Client: My target is a bacterial (S)-ureidoglycine aminohydrolase cupin domain-containing protein: MATPTSSAHDTANIDLGAKAEKPNATIPGTADAAVTVWEDDRIDTGLWECTPGAFAATRVGYTEICTILSGTVTLEVEGAEPELFGPGDVMVTPSGWEGTWIVHEPLRKHYTIIKD

The starting nanobody, numbered sequentially rather than by an antibody scheme, is: QWQLVESGGGLVQAGGSLRLSCTASGFDFSASIMGWYRQTAGNEREWVALILTDGMTMYADSVKGRFTISRDNAKNTVYLQMNSLKPEDTAVYYCTAIALRGPGSRPELYWGQGTPVTVSS

Computed backbone of the complex, before any changes:
């Protein structure tokens, strides 16, 4: 039995479906949508997009690696200077990370979650 | 070359008000996201308020309901009206700009020189 490839092509243009307001939004109306490319008991990888706005995030039990596909965001972490990200940038938010995402324009990323 | 010039800082008693202004030049102001950050002694700069190109405003939780950001594209100026000031609002306030189409078509974050605000009890 062959193990098939899981893939997404033309990731900037894939329709991720209807956005829903984030329960952790700090700006009302901040909404996101995602589609999974592959998930198992170790990893979860896919595409995600979000409206302009802001939300608090934590990483409990996993590390997340993200590549920004489009849009612009600032991450704020206590004890660090604000950091601006745009298309082509990579960020890693390791297990235990806490911060605020301030989304400046419609944002899309490829994410990979690595479960502890 | 771009510039961001803040004004309006100073000393005020708790419960008082100040209005900060920031005048920009050297980039497309109307196509930029404008905002304010602040820095207390011994800490990193933290977000206070942003105003998007379409006029949508966003505020940090610590200032919601007390601070109002606005912009005047004809004057290339962004404002921060600060009401009901508390001693914990004491900081150096920095005007910021996110030029969405910076050099190389990359977004760029520009910082002003800072204007000190002291809120006394």
């Amino acid at each position: 039995m062959a193990t098939p490839t899981s893939s997404a092509h033309d990731t900037a243009n894939i329709d991720l479906g209807a956005k829903a307001e984030k329960p952790n939004a700090t700006i009302p109306g901040t909404a996101d949508a995602a589609v999974t490319v592959w998930e198992d008991d170790r990893i979860d990888t896919g595409l995600w997009e979000c409206t302009p706005g802001a939300f608090a995030a934590t990483r409990v039990g996993y590390t997340e690696i993200c590549t920004i596909l489009s849009g612009t965001v600032t991450l704020e972490v206590e004890g660090a200077e604000p950091e601006l990200f745009g298309p082509g940038d990579v960020m890693v938010t390791p297990s235990g990370w806490e911060g605020t995402w301030i989304v400046h324009e419609p944002l899309r990323k490829h994410y990979t979650i690595i479960k502890d | 070359q771009w510039q961001l010039v803040e004004s309006g800082g100073g000393l005020v008693q708790a419960g008082g008000s100040l209005r900060l202004s920031c005048t920009a030049s050297g980039f497309d102001f109307s196509a930029s996201i404008m905002g304010w950050y602040r820095q207390t002694a011994g800490n990193e700069r933290e977000w206070v308020a942003l105003i998007l190109t379409d006029g949508m405003t966003m505020y940090a939780d610590s200032v919601k309901g007390r601070f109002t950001i606005s912009r005047d594209n004809a004057k290339n100026t962004v404002y921060l009206q600060m009401n009901s000031l508390k001693p914990e609002d004491t900081a150096v306030y920095y005007c910021t700009a996110i030029a969405l189409r910076g050099p190389g078509s990359r977004p760029e974050l520009y910082w002003g020189q800072g204007t000190p605000v002291t809120v006394s009890s």

What does the site look like?

Consultant: It spans strands and loops. The binder's framework residues Y37, E44 and R45 meet the target's G79 to P82 loop stretch, and W47 lies against target I102. CDR1 touches target H104, CDR2 covers target I27, P52 and G53, and CDR3 reaches target T72, G86, P87, D89, H104 and E105. All structures and binding outcomes here are computed, not measured.

Client: I'm tempted to drop the swap P107G. Would I miss a better binder?

Consultant: No, predicted binding declines sharply. In CDR3, P107 rests against target T72 and G86. With glycine, no reliable pose emerges, perhaps because the loop loses both the ring's packing and its stiffness.

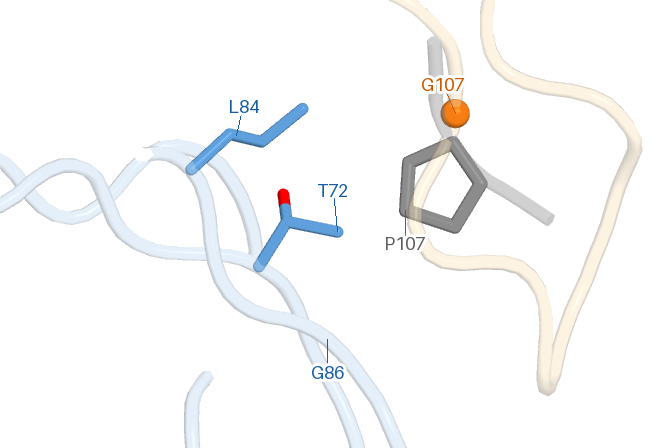
P107G is shown near target T72, L84 and G86, with the old side chain gray, the new one orange and target residues blue. Only one of the repeated predictions is pictured each time, with dashes for its possible hydrogen bonds; the text follows the consensus of the predictions, so the two can differ.

Client: Where does I33T with P107Q stand relative to the start?

Consultant: Far behind in predicted binding. I33, in CDR1, lies against target H104, and P107 against target T72 and G86, but the variant cannot be placed with confidence. The previous step makes losing proline a plausible cause, though neither swap is isolated.

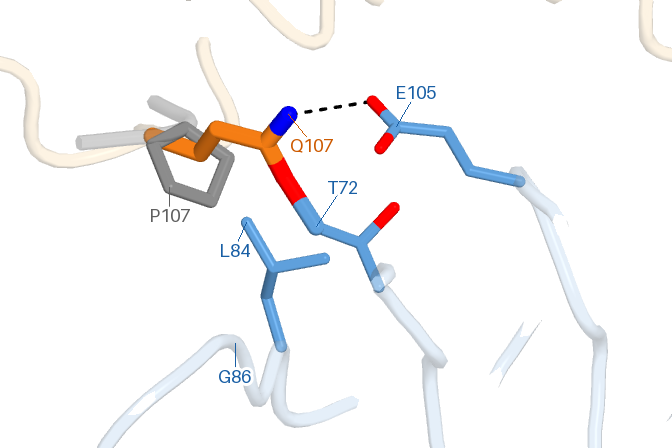
P107Q is shown near target T72, L84, G86 and E105.

Client: What would you expect I33T with L100Y to do to binding?

Consultant: Probably strengthen it, so both carry forward in the best design so far. I33 and CDR3's L100 sit snugly against target H104 and E105, respectively. T33 only grazes H104, and Y100 only brushes target T72 and E105, so these contacts don't explain the gain.

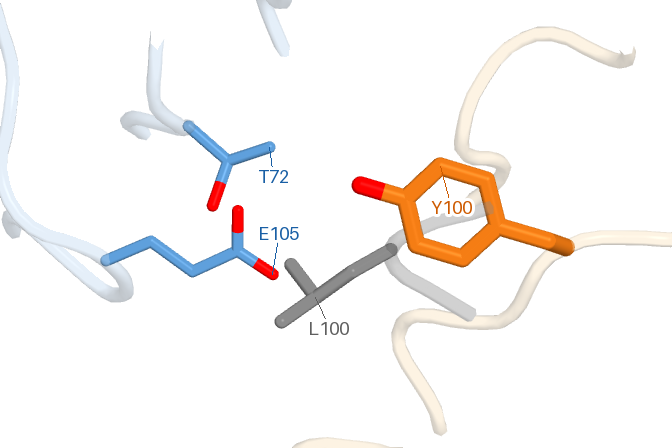
L100Y is shown near target T72 and E105, with the old binder laid onto the new pose.

Client: Does T33I with E108G raise, lower or preserve that design's binding?

Consultant: It lowers predicted binding. Isoleucine turns a light touch on target H104 into packing against H104 and E105, while CDR3 position 108 skims target L84 either way. Glycine may loosen the loop, but either swap could be responsible.

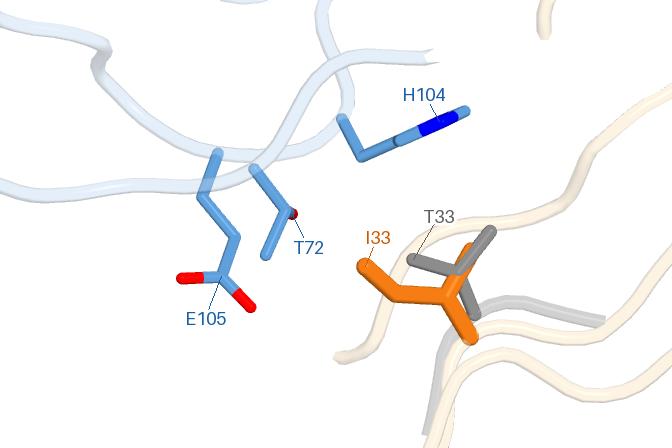
T33I is shown near target T72, H104 and E105.

Client: Does I98Q hold the target more firmly than the best design so far?

Consultant: No, far less firmly, by prediction. I98, in CDR3, nestles against target L84 and H104, and glutamine leaves no dependable pose. A polar amide probably suits that spot poorly, since burying it costs hydrogen bonds to water.

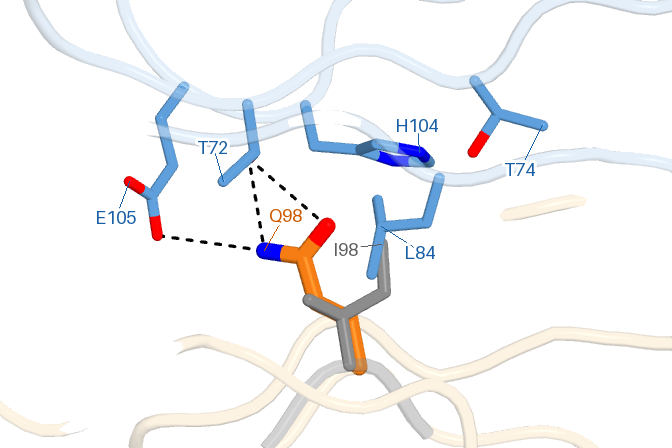
I98Q is shown near target T74, L84 and H104.

Client: Would skipping L109R mean missing a better binder?

Consultant: Yes, keep it; it is predicted to bind better and joins the best design so far. This CDR3 position trades leucine's packing against target L84 for a hydrogen bond to target T74. Arginine's length and polar tip plausibly let it reach that strand residue, with which a leucine side chain cannot hydrogen-bond.

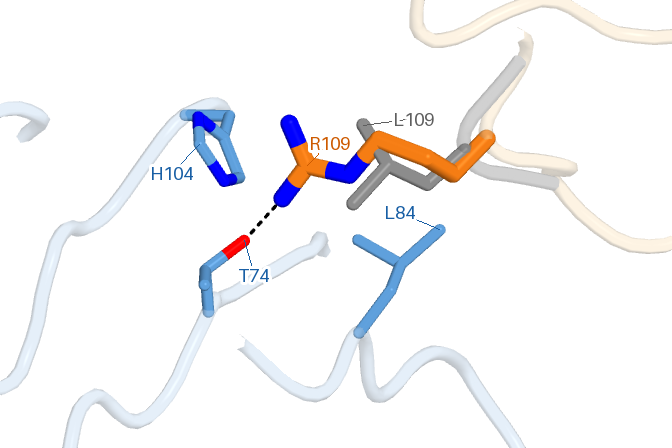
L109R is shown near target T74, L84 and H104.

Client: Where does Y100F stand against that design?

Consultant: Behind it in predicted binding. In the current design, Y100 lies against target E105 and hydrogen-bonds to it. Phenylalanine keeps no lasting contact, and binder P107 also loses its packing against target P87. Only the hydroxyl is removed, which suggests that its bond helps seat CDR3.

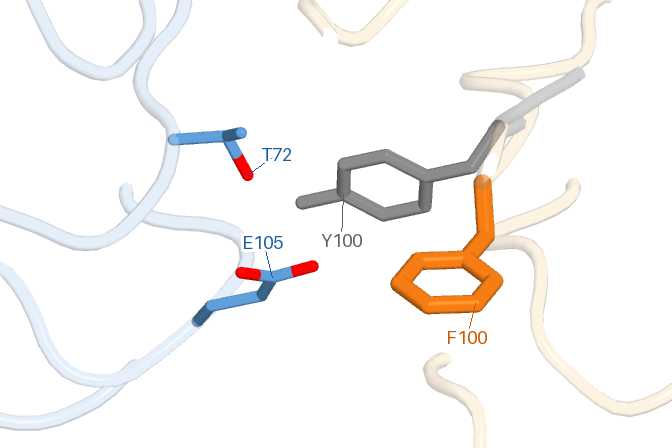
Y100F is shown near target T72 and E105.

Client: What should I expect from P107A, if anything?

Consultant: Expect much weaker binding. P107 now fits against target T72 and P87, whereas alanine merely grazes target L84. Hydrogen bonds also vanish between binder E44 and the target's G79 backbone, and between binder Y100 and target E105. Proline may therefore hold a loop shape that supports contacts well beyond its own.

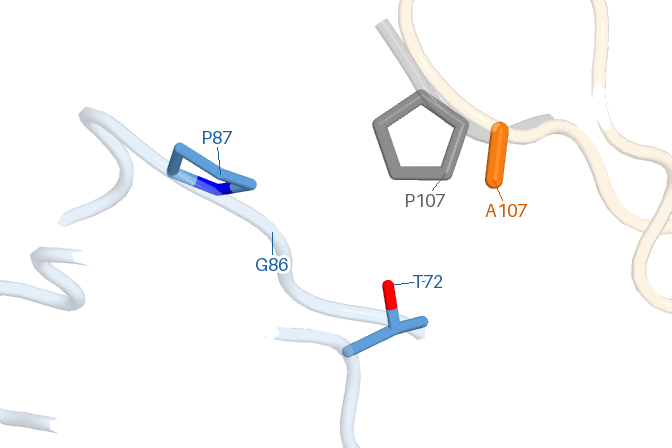
P107A is shown near target T72, G86 and P87.

Client: Tell me whether L52Y raises, lowers or preserves binding.

Consultant: It greatly lowers computed binding. L52, in CDR2, sits against target P52 and H104. With tyrosine there is no convincing pose, possibly because the larger, rigid ring fits badly where leucine lies.

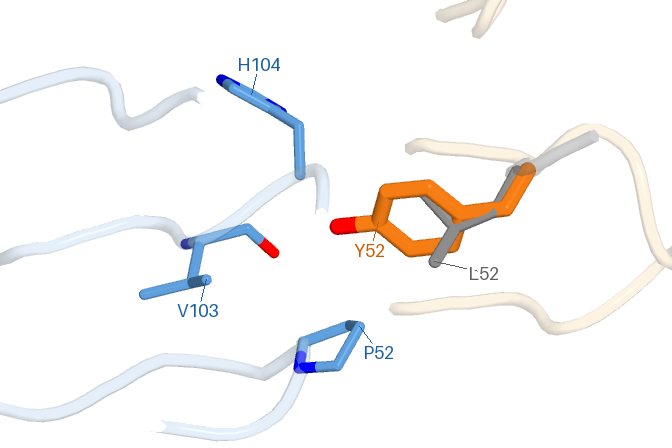
L52Y is shown near target P52, V103 and H104, with the variant laid onto the earlier design's pose.

Client: I'm curious whether E108L with R109T leaves the target more firmly bound.

Consultant: No, the prediction is a much looser hold. Binder E108 only skims target L84, while R109 hydrogen-bonds to target T74, and the variant has no trustworthy placement. Threonine may be too short to keep that bond, although the new leucine could also contribute.

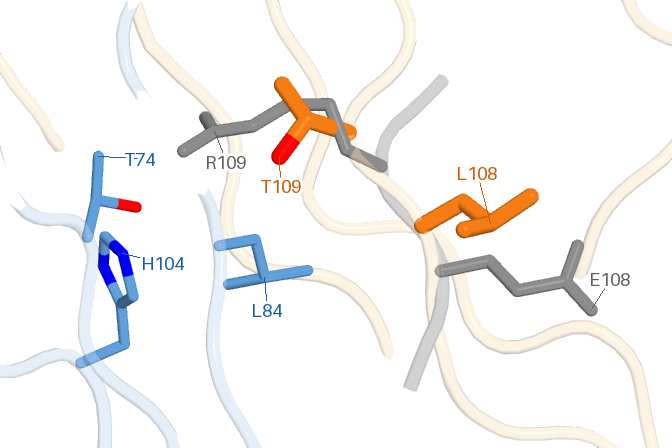
E108L and R109T are shown near target T74, L84 and H104.

Client: If I drop I98R with R109I, do I lose a better binder?

Consultant: No, drop it; modelled binding falls steeply. I98's packing against target L84 and H104 and R109's bond to target T74 give way to an uncertain pose. The pair puts a charge at a hydrophobic contact and removes a hydrogen-bond donor, and either could hurt.

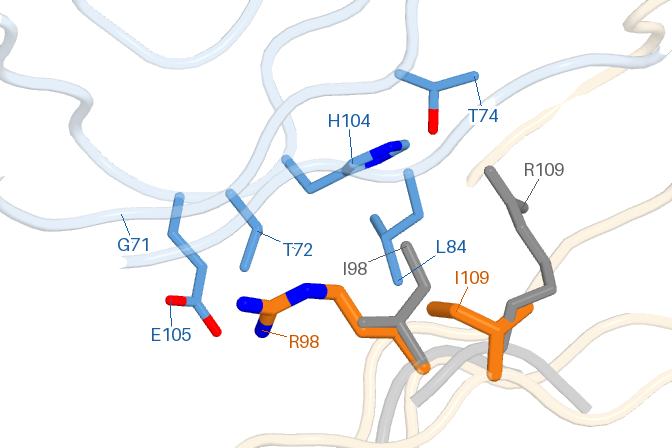
I98R and R109I are shown near target T74, L84 and H104, with the variant laid onto the earlier design's pose.

Client: How does I98R with R109S compare with the best design so far?

Consultant: It is predicted to trail far behind. The same contacts with target L84, H104 and T74 are at stake, and again no clear pose results. A small polar residue at binder 109 brings no rescue. That fits a need for a nonpolar residue at binder 98, but serine may also lack arginine's reach.

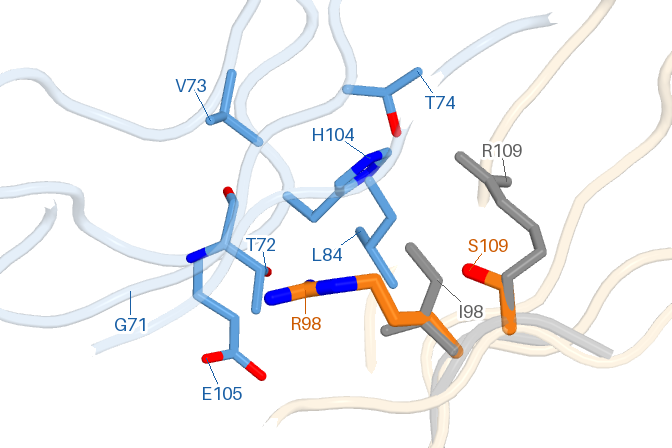
I98R and R109S are shown near target T74, L84 and H104, with the variant laid onto the earlier design's pose.

Client: What would L52G do to the strength of binding?

Consultant: It is expected to weaken it greatly. Leucine spans target P52 and H104, while glycine makes no consistent contact. Together with the tyrosine step, this suggests that the spot needs filling by a side chain of moderate size.

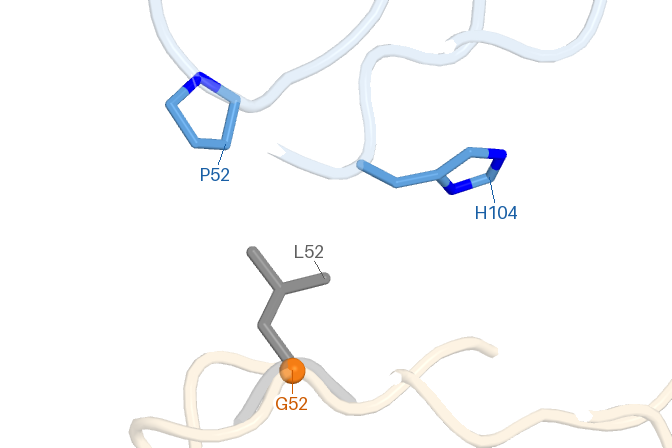
L52G is shown near target P52 and H104.

Client: Does R106P with P107L raise, lower or preserve binding?

Consultant: It lowers predicted binding by a wide margin. In CDR3, R106 hydrogen-bonds to the target's P87 backbone and forms a salt bridge with target D89, while P107 meets target T72 and P87. The variant cannot be positioned reliably. Proline at 106 cannot make arginine's polar contacts, and shifting the ring by one residue probably reshapes the loop.

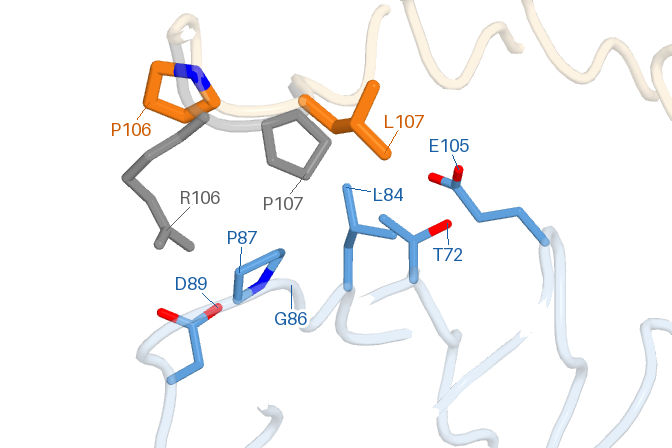
R106P and P107L are shown near target T72, G86, P87 and D89.

Client: Is the target held more firmly with T57E and R106Y?

Consultant: Yes, more firmly in the prediction, and both enter the best design so far. R106's bonds to target P87 and D89 give way to a tyrosine that lies against target G86 and D89 and hydrogen-bonds to D89. A flat ring may suit the surface that glycine leaves open. CDR2 position 57 has no persistent contact before or after, but this step cannot separate the two swaps' effects.

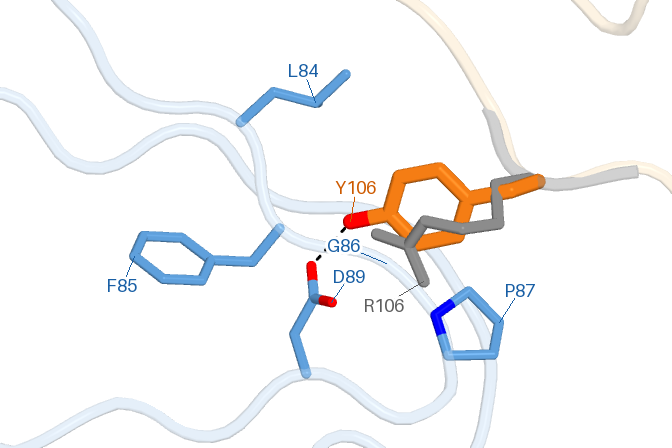
R106Y is shown near target G86, P87 and D89.

Client: I'm inclined to leave out L52D with I98L. Would I miss an improvement?

Consultant: No, predicted binding drops heavily. L52 touches target P52 and H104, and I98 touches target L84 and H104. The variant adopts a different pose, where D52 has no stable contact and L98 meets target Y62 instead. A charge at binder 52 or altered branching at 98 may disfavor the original fit.

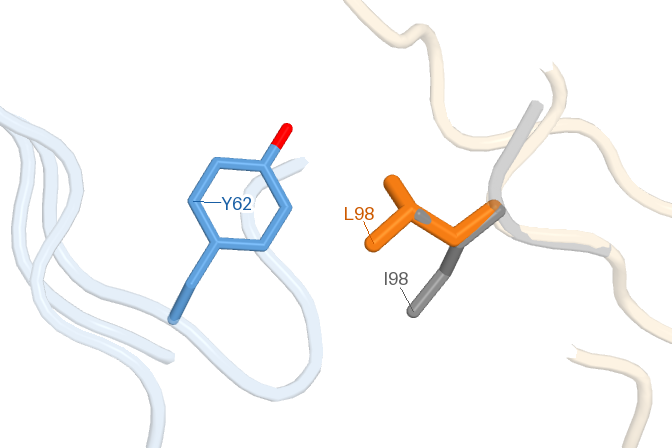
I98L is shown near target Y62, with the old binder laid onto the new pose.

Client: Which design ranks best overall?

Consultant: The one carrying I33T, T57E, L100Y, R106Y and L109R: QWQLVESGGGLVQAGGSLRLSCTASGFDFSASTMGWYRQTAGNEREWVALILTDGMEMYADSVKGRFTISRDNAKNTVYLQMNSLKPEDTAVYYCTAIAYRGPGSYPERYWGQGTPVTVSS

It is predicted to bind far better than the start, with moderate confidence in the modelled interface.

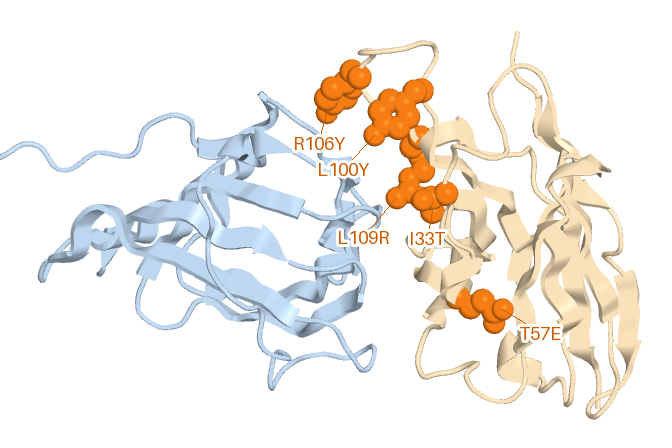
The whole final complex is shown with the target pale blue, the binder pale orange and side chains that differ from the start as orange spheres.

Client: So what does this target want from a binder?

Consultant: The predictions favor medium-sized hydrophobic side chains around target H104, with binder L52 also against target P52, and I98 against target L84. In CDR3 they favor proline at 107 and hydrogen-bond donors with reach: Y100 to target E105, R109 to target T74, and Y106 to target D89, though Y106 is assessed only alongside T57E.

Binder Y37, E44, R45 and W111 hold the target's G79 to P82 stretch, and W47 and M58 cover target I27, but no step varies them. The predictions argue against replacing P107, removing Y100's hydroxyl, making position 98 polar, or putting glycine or a bulky ring at 52. Charges at 52 or 98 also look unfavorable, though that evidence comes only from paired swaps.